# Antibody variants against p53 and DNA damage-regulated protein 1

The target is p53 and DNA damage-regulated protein 1 from Nematocera.

Target sequence: MASNSRKMTEILQETERVADQVLMRKQELIALDKRRQETREAIRTIRKSFPQEDSKLWITVGSMLMKQKQPKALELLQKDADQIEEEIKRIRTEQKLLISRQRDLEHESPLRGFDLKPMSAAEINAIRSNLPQF

Starting Fv, with heavy (HC) and light (LC) chains each numbered sequentially: VH: EVTLKESGPALVKPTQTLTLTCTFSGFSLSLAVTHAGWIRQPPGKALEWLANIRGNGKKYYNPSLKNRLTISKDTSKNQVVLTMTNMDPVDTATYYCARVDFGSFEVWGQGTMVTVSS VL: DIQMTQSPSSLSASVGDRVTITCLASEDIDNFLAWYQQKPGKAPKLLIYAASTLESGVPSRFSGSGSGTDYTLTISSLQPEDFATYYCQQGIDYPLTFGGGTKVEIK

This is the structural model for those sequences.
Amino acid sequence: MASNSRKMTEILQETERVADQVLMRKQELIALDKRRQETREAIRTIRKSFPQEDSKLWITVGSMLMKQKQPKALELLQKDADQIEEEIKRIRTEQKLLISRQRDLEHESPLRGFDLKPMSAAEINAIRSNLPQF
Amino acid sequence: EVTLKESGPALVKPTQTLTLTCTFSGFSLSLAVTHAGWIRQPPGKALEWLANIRGNGKKYYNPSLKNRLTISKDTSKNQVVLTMTNMDPVDTATYYCARVDFGSFEVWGQGTMVTVSS
Amino acid sequence: DIQMTQSPSSLSASVGDRVTITCLASEDIDNFLAWYQQKPGKAPKLLIYAASTLESGVPSRFSGSGSGTDYTLTISSLQPEDFATYYCQQGIDYPLTFGGGTKVEIK
């Protein structure tokens, strides 16, 4: 009985950790996708609206505001776009692994076969009070 | 304002090497954001991607044709060049060059029909 | 390689009809989806990039939607000049790949 309670606690602790990581990766992807879209449109706008050798332009690269001539501005934006794509690909790979792990844990859960109703705060607190702090 | 134009032979014999040139007008191939690609379309068939070259010079090829394709650029002439070896009648197609932007083909040339026949 | 499955392969519609064309990717392409229009004897023309963003100069009756693996091109009120073949294309991974095309014919 103590061995089964310890296994239940370990599975539930890992389930919560993985769920938190899935959510975190989702938020990171949303933010990166927004930066990607903004960078893409900035590059397209500059290419279409500002001929080469114009005066300097104000651009945003990541969190930095810079004043640069058009060829350098486009170069910096393209480099940032490439870095954003690399980060998105890395995070998508990590998220696929986490989602796969989440499904594996759902099949291992001692709570499998219970009604999927949300647990009460008291039930959650009772389970959590037996978990180690990280 | 931005235009691309393909040039090269209309008729090629089997086993010969095809060389196609794409001339860019209205923007410079020396810019890091200027990416280019080649696409072909056999008569009555779907589009097929061949090769891309990025502004930094990195090259990508369709793996089904990789050993036959070479893409390069000549920034002094504002040209992108595609070479395809060992031509066969099945390679008969219209060949397009295009400017690439985030994986999309933003601006296309008019295309050049290449017939491979003895 | 990412396969693009486009449907239908052809359709007939009347002027004023709403037309829907579907494109399915074999894996998540993260909205790196473009739509092209090609008229007979002409080069393809970019209509929509990034799944839903209309290219400059394209009429507002064209729209793109979808995400992940499932994407749709909609023509809200078909015009005589929309008689063409339409292609989807994924731009996320090499080799870049196109759908098989959808020929739109006027009844």

All structures and effects on binding are computed predictions, untested by experiment.

## HC R54P + LC D28S

The prediction for HC R54P + LC D28S is that binding is down from the starting design. HC R54 in CDR-H2 forms a salt bridge with target D82, and LC D28 in CDR-L1 forms another with target R92. The variant removes both charges, and proline also constrains the backbone. No reliable complex emerges, and the two effects cannot be separated.

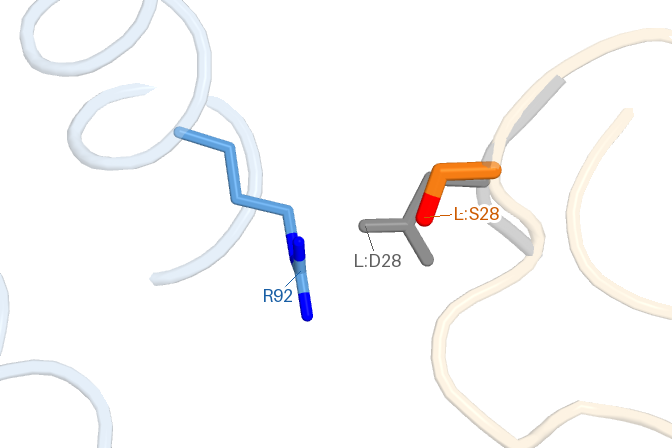
LC D28S is overlaid on the earlier pose near target R92, with the old side chain gray, the new one orange and the target residue blue. Throughout, dashed lines are the polar contacts of just the one model drawn; the description keeps to bonds found in a majority of the models.

## HC V33M

Of the starting design and the HC V33M variant, the better predicted binder is the starting design. This CDR-H1 valine rests against target R47, L74 and Q78. Methionine is also nonpolar but may be too long for the space, although its placement is too uncertain to confirm this.

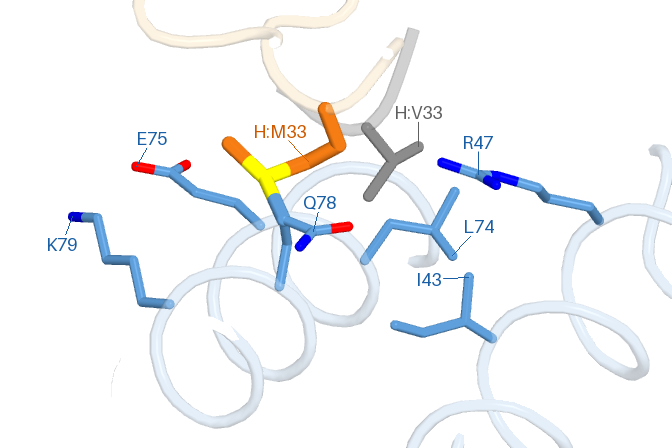
HC V33M is shown with target I43, R47, L74, E75, Q78 and K79.

## HC E106W

Built from the starting design, the HC E106W variant is expected to bind more weakly. The glutamate in CDR-H3 pairs with target R44 and R47. Bulky, neutral tryptophan cannot replace those salt bridges, which may be why the variant has no well-defined binding mode.

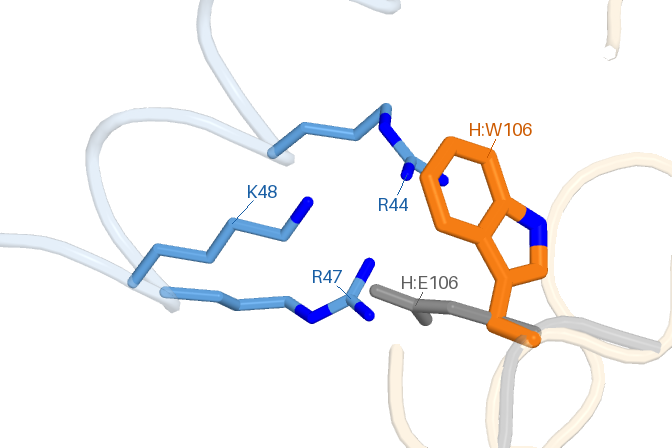
HC E106W is overlaid on the earlier pose beside target R44, R47 and K48.

## HC R54H + LC A50Q

For HC R54H + LC A50Q, predicted binding falls. Histidine, shorter than arginine and mostly neutral, is probably a poorer partner for target D82. Glutamine adds bulk in CDR-L2, where LC A50 only grazes target R40. Either could be responsible, and the new contacts are uncertain.

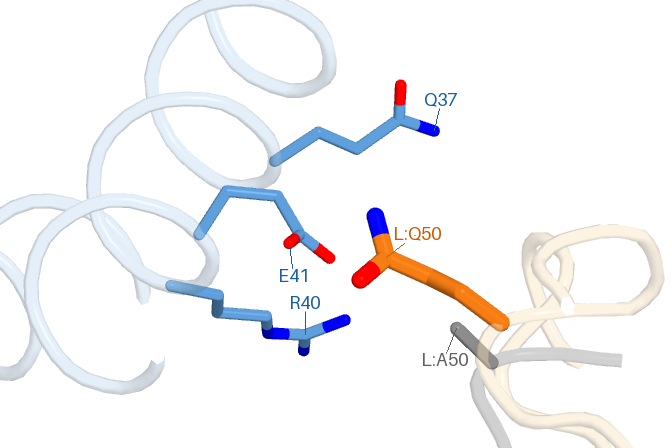
LC A50Q is shown with target Q37, R40 and E41.

## HC D101W

Between the starting design and HC D101W, the prediction favors the starting design. This CDR-H3 aspartate lies against target R44 and forms salt bridges with target R44 and R47. The variant cannot be placed with confidence, plausibly because a large ring replaces a charge suited to this basic patch.

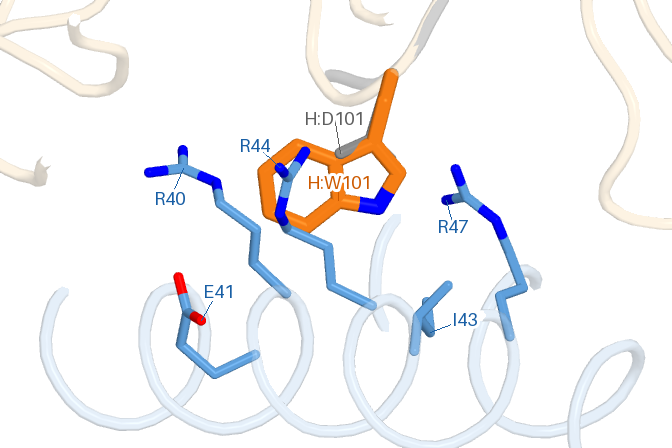
HC D101W is overlaid on the earlier pose among target R40, E41, I43, R44 and R47.

## HC E106D + LC D93G

The HC E106D + LC D93G variant, made from the starting design, is the weaker predicted binder. Aspartate keeps the charge facing target R44 and R47 but shortens its reach. Glycine in CDR-L3 removes the acid paired with target K89 and may loosen the loop. The modeled complex is unreliable, and neither substitution can be blamed alone.

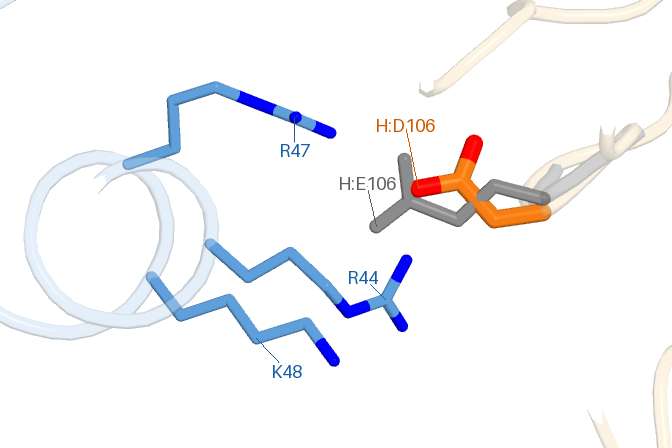
HC E106D is overlaid on the earlier pose near target R44, R47 and K48.

## HC D101I + LC S56M

With HC D101I + LC S56M, computed binding is down. Isoleucine cannot keep the salt bridges to target R44 and R47, while methionine replaces a CDR-L2 serine that scarcely reaches target K48. The new arrangement is unresolved. Loss of the acid would fit the HC D101W result, though the methionine may contribute.

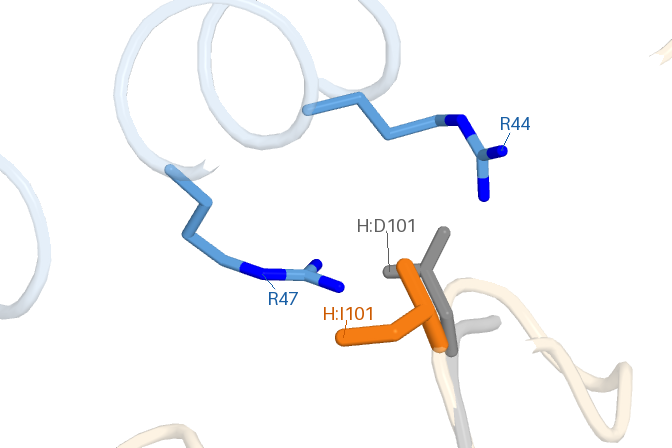
HC D101I is overlaid on the earlier pose beside target R44 and R47.

## HC F102L

Of the starting design and HC F102L, the starting design is expected to bind better. The CDR-H3 phenylalanine nestles against target R40, I43 and A81. Leucine gives no dependable complex despite being hydrophobic, suggesting that the ring's size or flat shape matters.

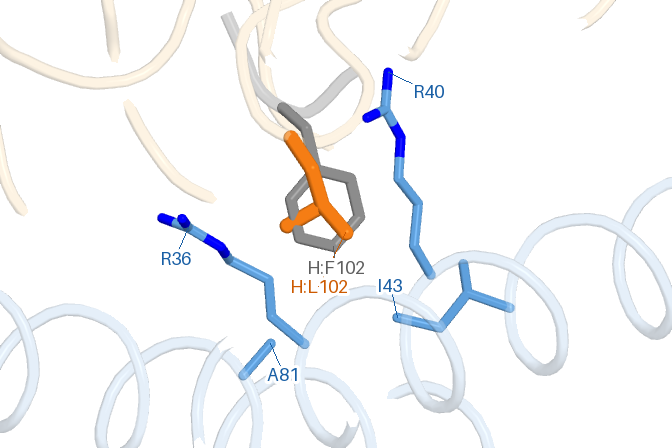
HC F102L is shown with target R36, R40, I43 and A81.

## HC L31S

Built from the starting design, HC L31S is the stronger predicted binder and becomes the best design so far. The CDR-H1 leucine touches target Q52 and P71, whereas serine makes no lasting contact and is well suited to facing water.

Elsewhere, LC E27 gains salt bridges to target R92 and K96, LC I92 meets target R92, and LC D30 no longer sits close to the like charge of target D33. These changes may outweigh the lost contacts of HC V33 with target R47 and LC D28 with target R92.

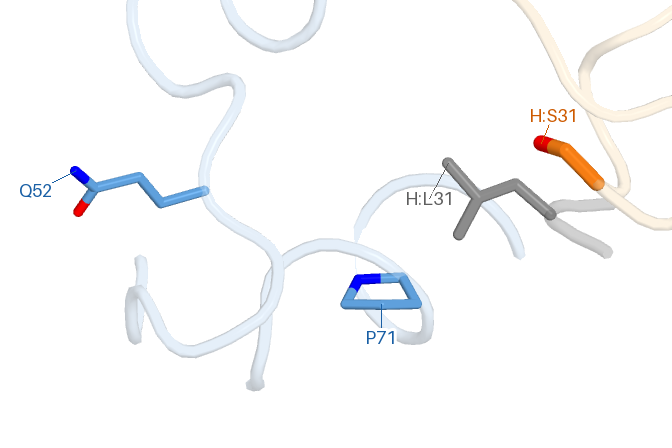
HC L31S is shown with target Q52 and P71.

## LC D30I

For LC D30I, added to HC L31S, predicted binding is up, and the substitution is kept. This CDR-L1 position trades a salt bridge with target R92 for packing against target K26, L29 and I30. An uncharged side chain appears to suit this partly nonpolar stretch of helix.

Hydrogen bonds also form from HC H35 to target D82 and, through backbone, between HC F102 and target R36. HC A32 and HC V33 lose some packing.

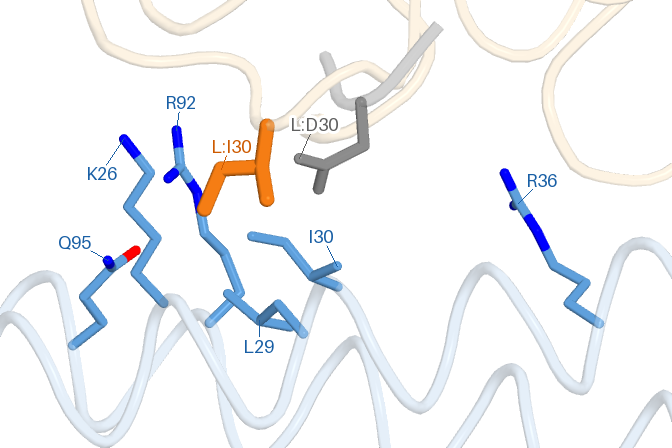
LC D30I is shown with target K26, L29, I30, R36, R92 and Q95.

## LC A50M

Between the best design so far and its LC A50M variant, the prediction favors the former by a wide margin. Alanine only brushes target D33 and Q37, while methionine presses against target R36, Q37 and R40. However, LC Y49 loses its contact with target Q37, and LC I30 loses target K26. The larger side chain probably crowds the interface at its neighbors' expense, so alanine stays.

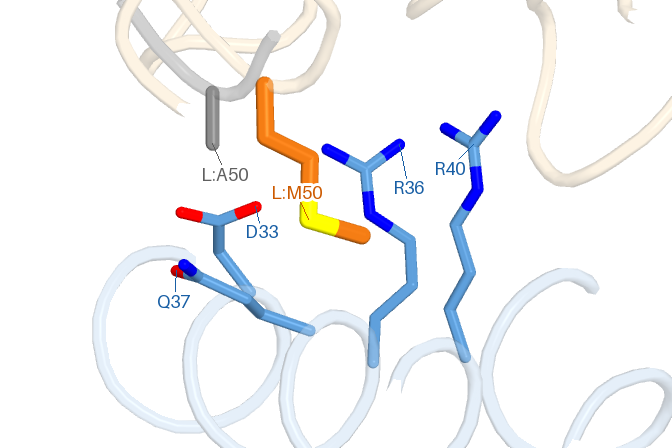
LC A50M is shown with target D33, R36, Q37 and R40.

## LC F32Y + LC G91E

Made from the best design so far, LC F32Y + LC G91E is expected to bind more strongly, and both substitutions carry forward. In CDR-L1, tyrosine retains phenylalanine's packing against target D33 and R36, loses target I88 and adds a hydrogen bond to target R36. In CDR-L3, glutamate just reaches target R36, where glycine has no stable contact.

The binder also shifts, restoring packing by HC A32 and HC V33 while losing contacts that include the hydrogen bond from HC H35 to target D82. An extra acid may suit this arginine-rich surface, but neither substitution is tested alone.

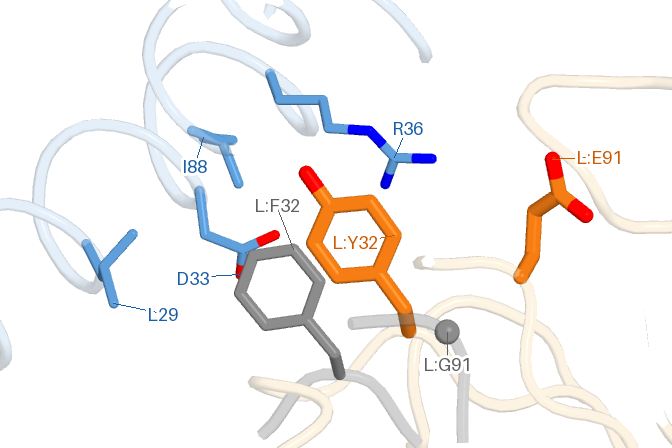
LC F32Y + LC G91E is shown with target L29, D33, R36 and I88.

## LC Y32G + LC T53N

With LC Y32G + LC T53N, computed binding rises, making this the best design so far. Glycine gives up tyrosine's packing and hydrogen bond, leaving only a glancing contact with target R36. Asparagine in CDR-L2, like threonine, hardly meets target E41.

These local contacts do not explain the gain. Removing the ring may let CDR-L1 settle differently: LC I30 gains packing against target D33 and R92, while LC D28 loses a backbone hydrogen bond with target R92. Each substitution's share is unknown.

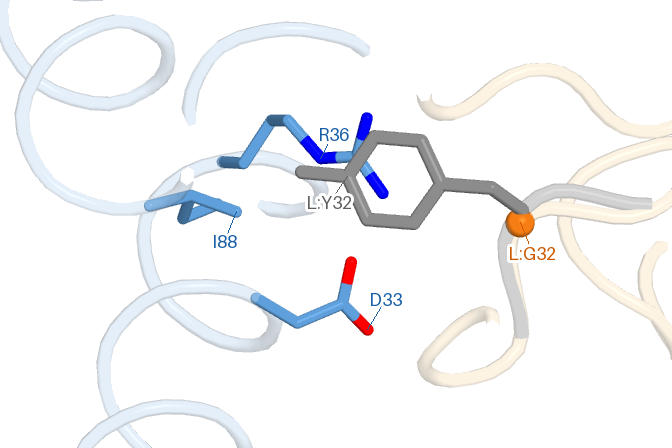
LC Y32G is shown with target D33, R36 and I88.

## LC I30Y + LC E91T

Of the best design so far and LC I30Y + LC E91T, the better predicted binder is the former. Tyrosine keeps isoleucine's contacts with target L29 and R92 but loses target D33. Threonine abandons the salt bridge that LC E91 now makes with target R40, and LC A50 loses its packing against target Q37. The missing charge is a plausible cause, though the bulkier tyrosine may also matter.

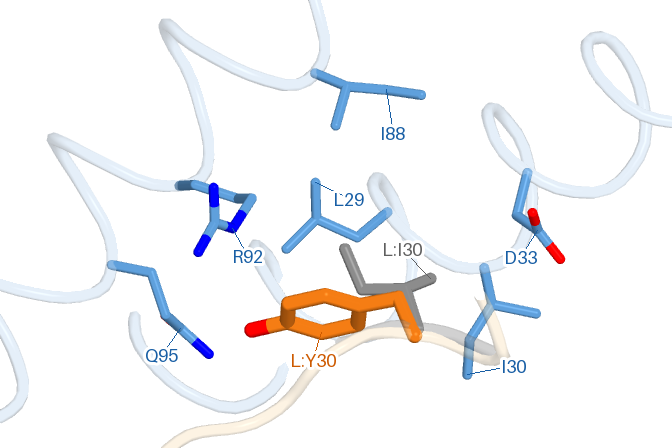
LC I30Y is shown with target L29, I30, D33, I88, R92 and Q95.

## LC I92L

Built from the best design so far, LC I92L is predicted to bind about equally well and is not adopted. Both side chains lie against target R92. This CDR-L3 contact seems indifferent to where the nonpolar side chain branches.

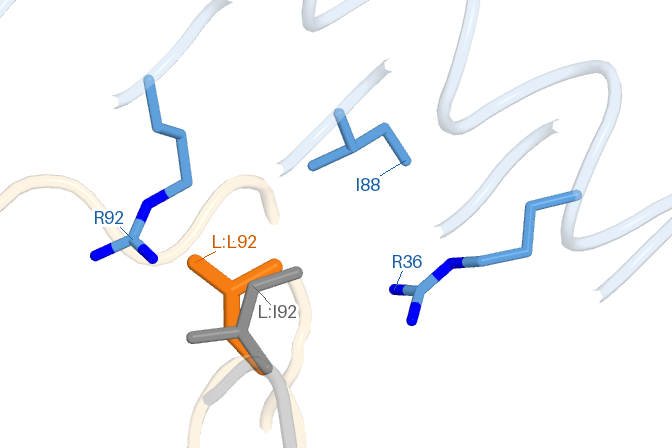
LC I92L is shown with target R36, I88 and R92.

## HC D101E + LC N31H

For HC D101E + LC N31H, predicted binding is essentially flat, and neither substitution is kept. The longer acid preserves a backbone hydrogen bond with target R40, while its salt bridges move from target R40 and R44 to R44 and R47. Histidine in CDR-L1, like asparagine, only skims target D33, and HC F102 gains contact with target T39. Alongside the tryptophan and isoleucine variants, this suggests that charge matters more than exact length at HC position 101.

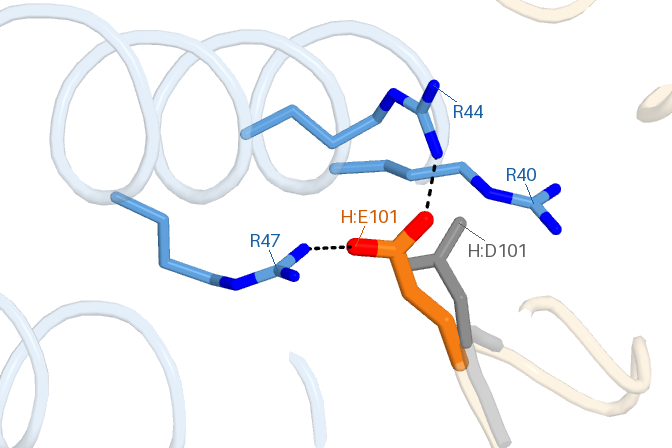
HC D101E is shown with target R40, R44 and R47.

## LC I30T

Between the best design so far and LC I30T, the prediction clearly favors neither, so isoleucine stays. Isoleucine contacts target L29, D33 and R92, whereas threonine contacts target L29 and I30. HC F102 and LC E91 gain backbone hydrogen bonds with target R36, and LC I92 reaches target I88. A smaller, uncharged, branched residue appears sufficient, perhaps helped by these adjustments.

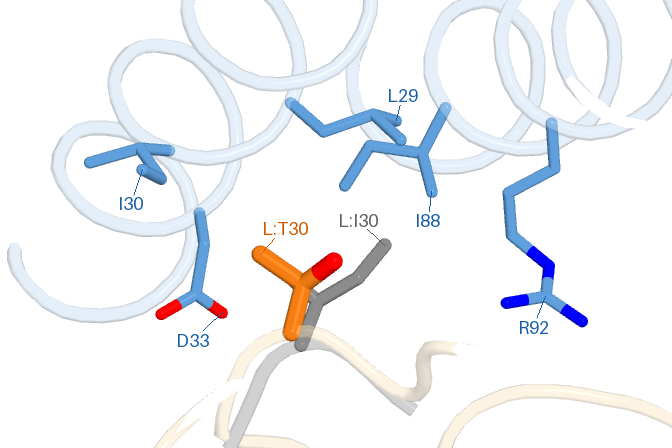
LC I30T is shown with target L29, I30, D33, I88 and R92.

## HC L31S + LC D30I + LC F32G + LC T53N + LC G91E

The best design overall carries these five substitutions and is predicted to bind far better than the start, with a confidently modeled interface.

Final sequence: VH: EVTLKESGPALVKPTQTLTLTCTFSGFSLSSAVTHAGWIRQPPGKALEWLANIRGNGKKYYNPSLKNRLTISKDTSKNQVVLTMTNMDPVDTATYYCARVDFGSFEVWGQGTMVTVSS VL: DIQMTQSPSSLSASVGDRVTITCLASEDIINGLAWYQQKPGKAPKLLIYAASNLESGVPSRFSGSGSGTDYTLTISSLQPEDFATYYCQQEIDYPLTFGGGTKVEIK

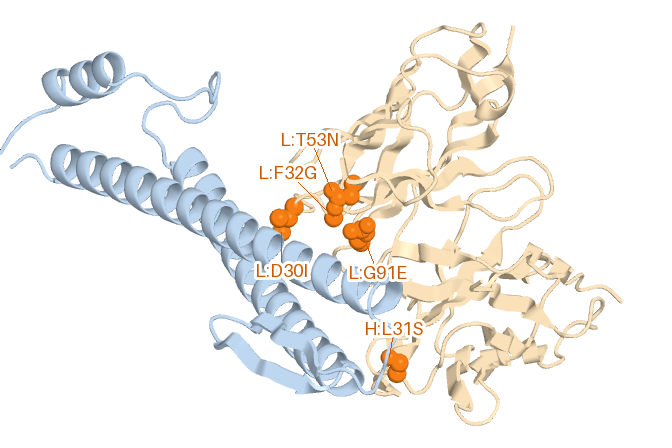
The final complex shows the target in pale blue and the binder in pale orange, with side chains that differ from the start as orange spheres.

The predictions favor acidic side chains facing the target's basic helical surface. HC D101, HC E106, LC E55 and LC E91 together engage target R40, R44, R47 and K48, while LC E27 and LC D93 cover the patch at target R92 and K96. The charges are reversed at target D82, which pairs with HC R54.

For packing, they favor a compact valine at HC 33 and an aromatic ring at HC 102, both beside target I43. HC H35 and framework residue LC Y49 add hydrogen bonds to target Q78 and E41, respectively, although neither is varied. Isoleucine or threonine suits LC 30, and isoleucine or leucine suits LC 92. Small residues are favored at HC 31 and LC 50, and glycine serves at LC 32, at least alongside LC N53.

The predictions argue against replacing the CDR-H3 acids with hydrophobic residues, lengthening HC V33, removing the HC F102 ring and, especially, putting a long side chain at LC 50. Replacing HC R54 also looks unfavorable, though that evidence comes only from paired substitutions.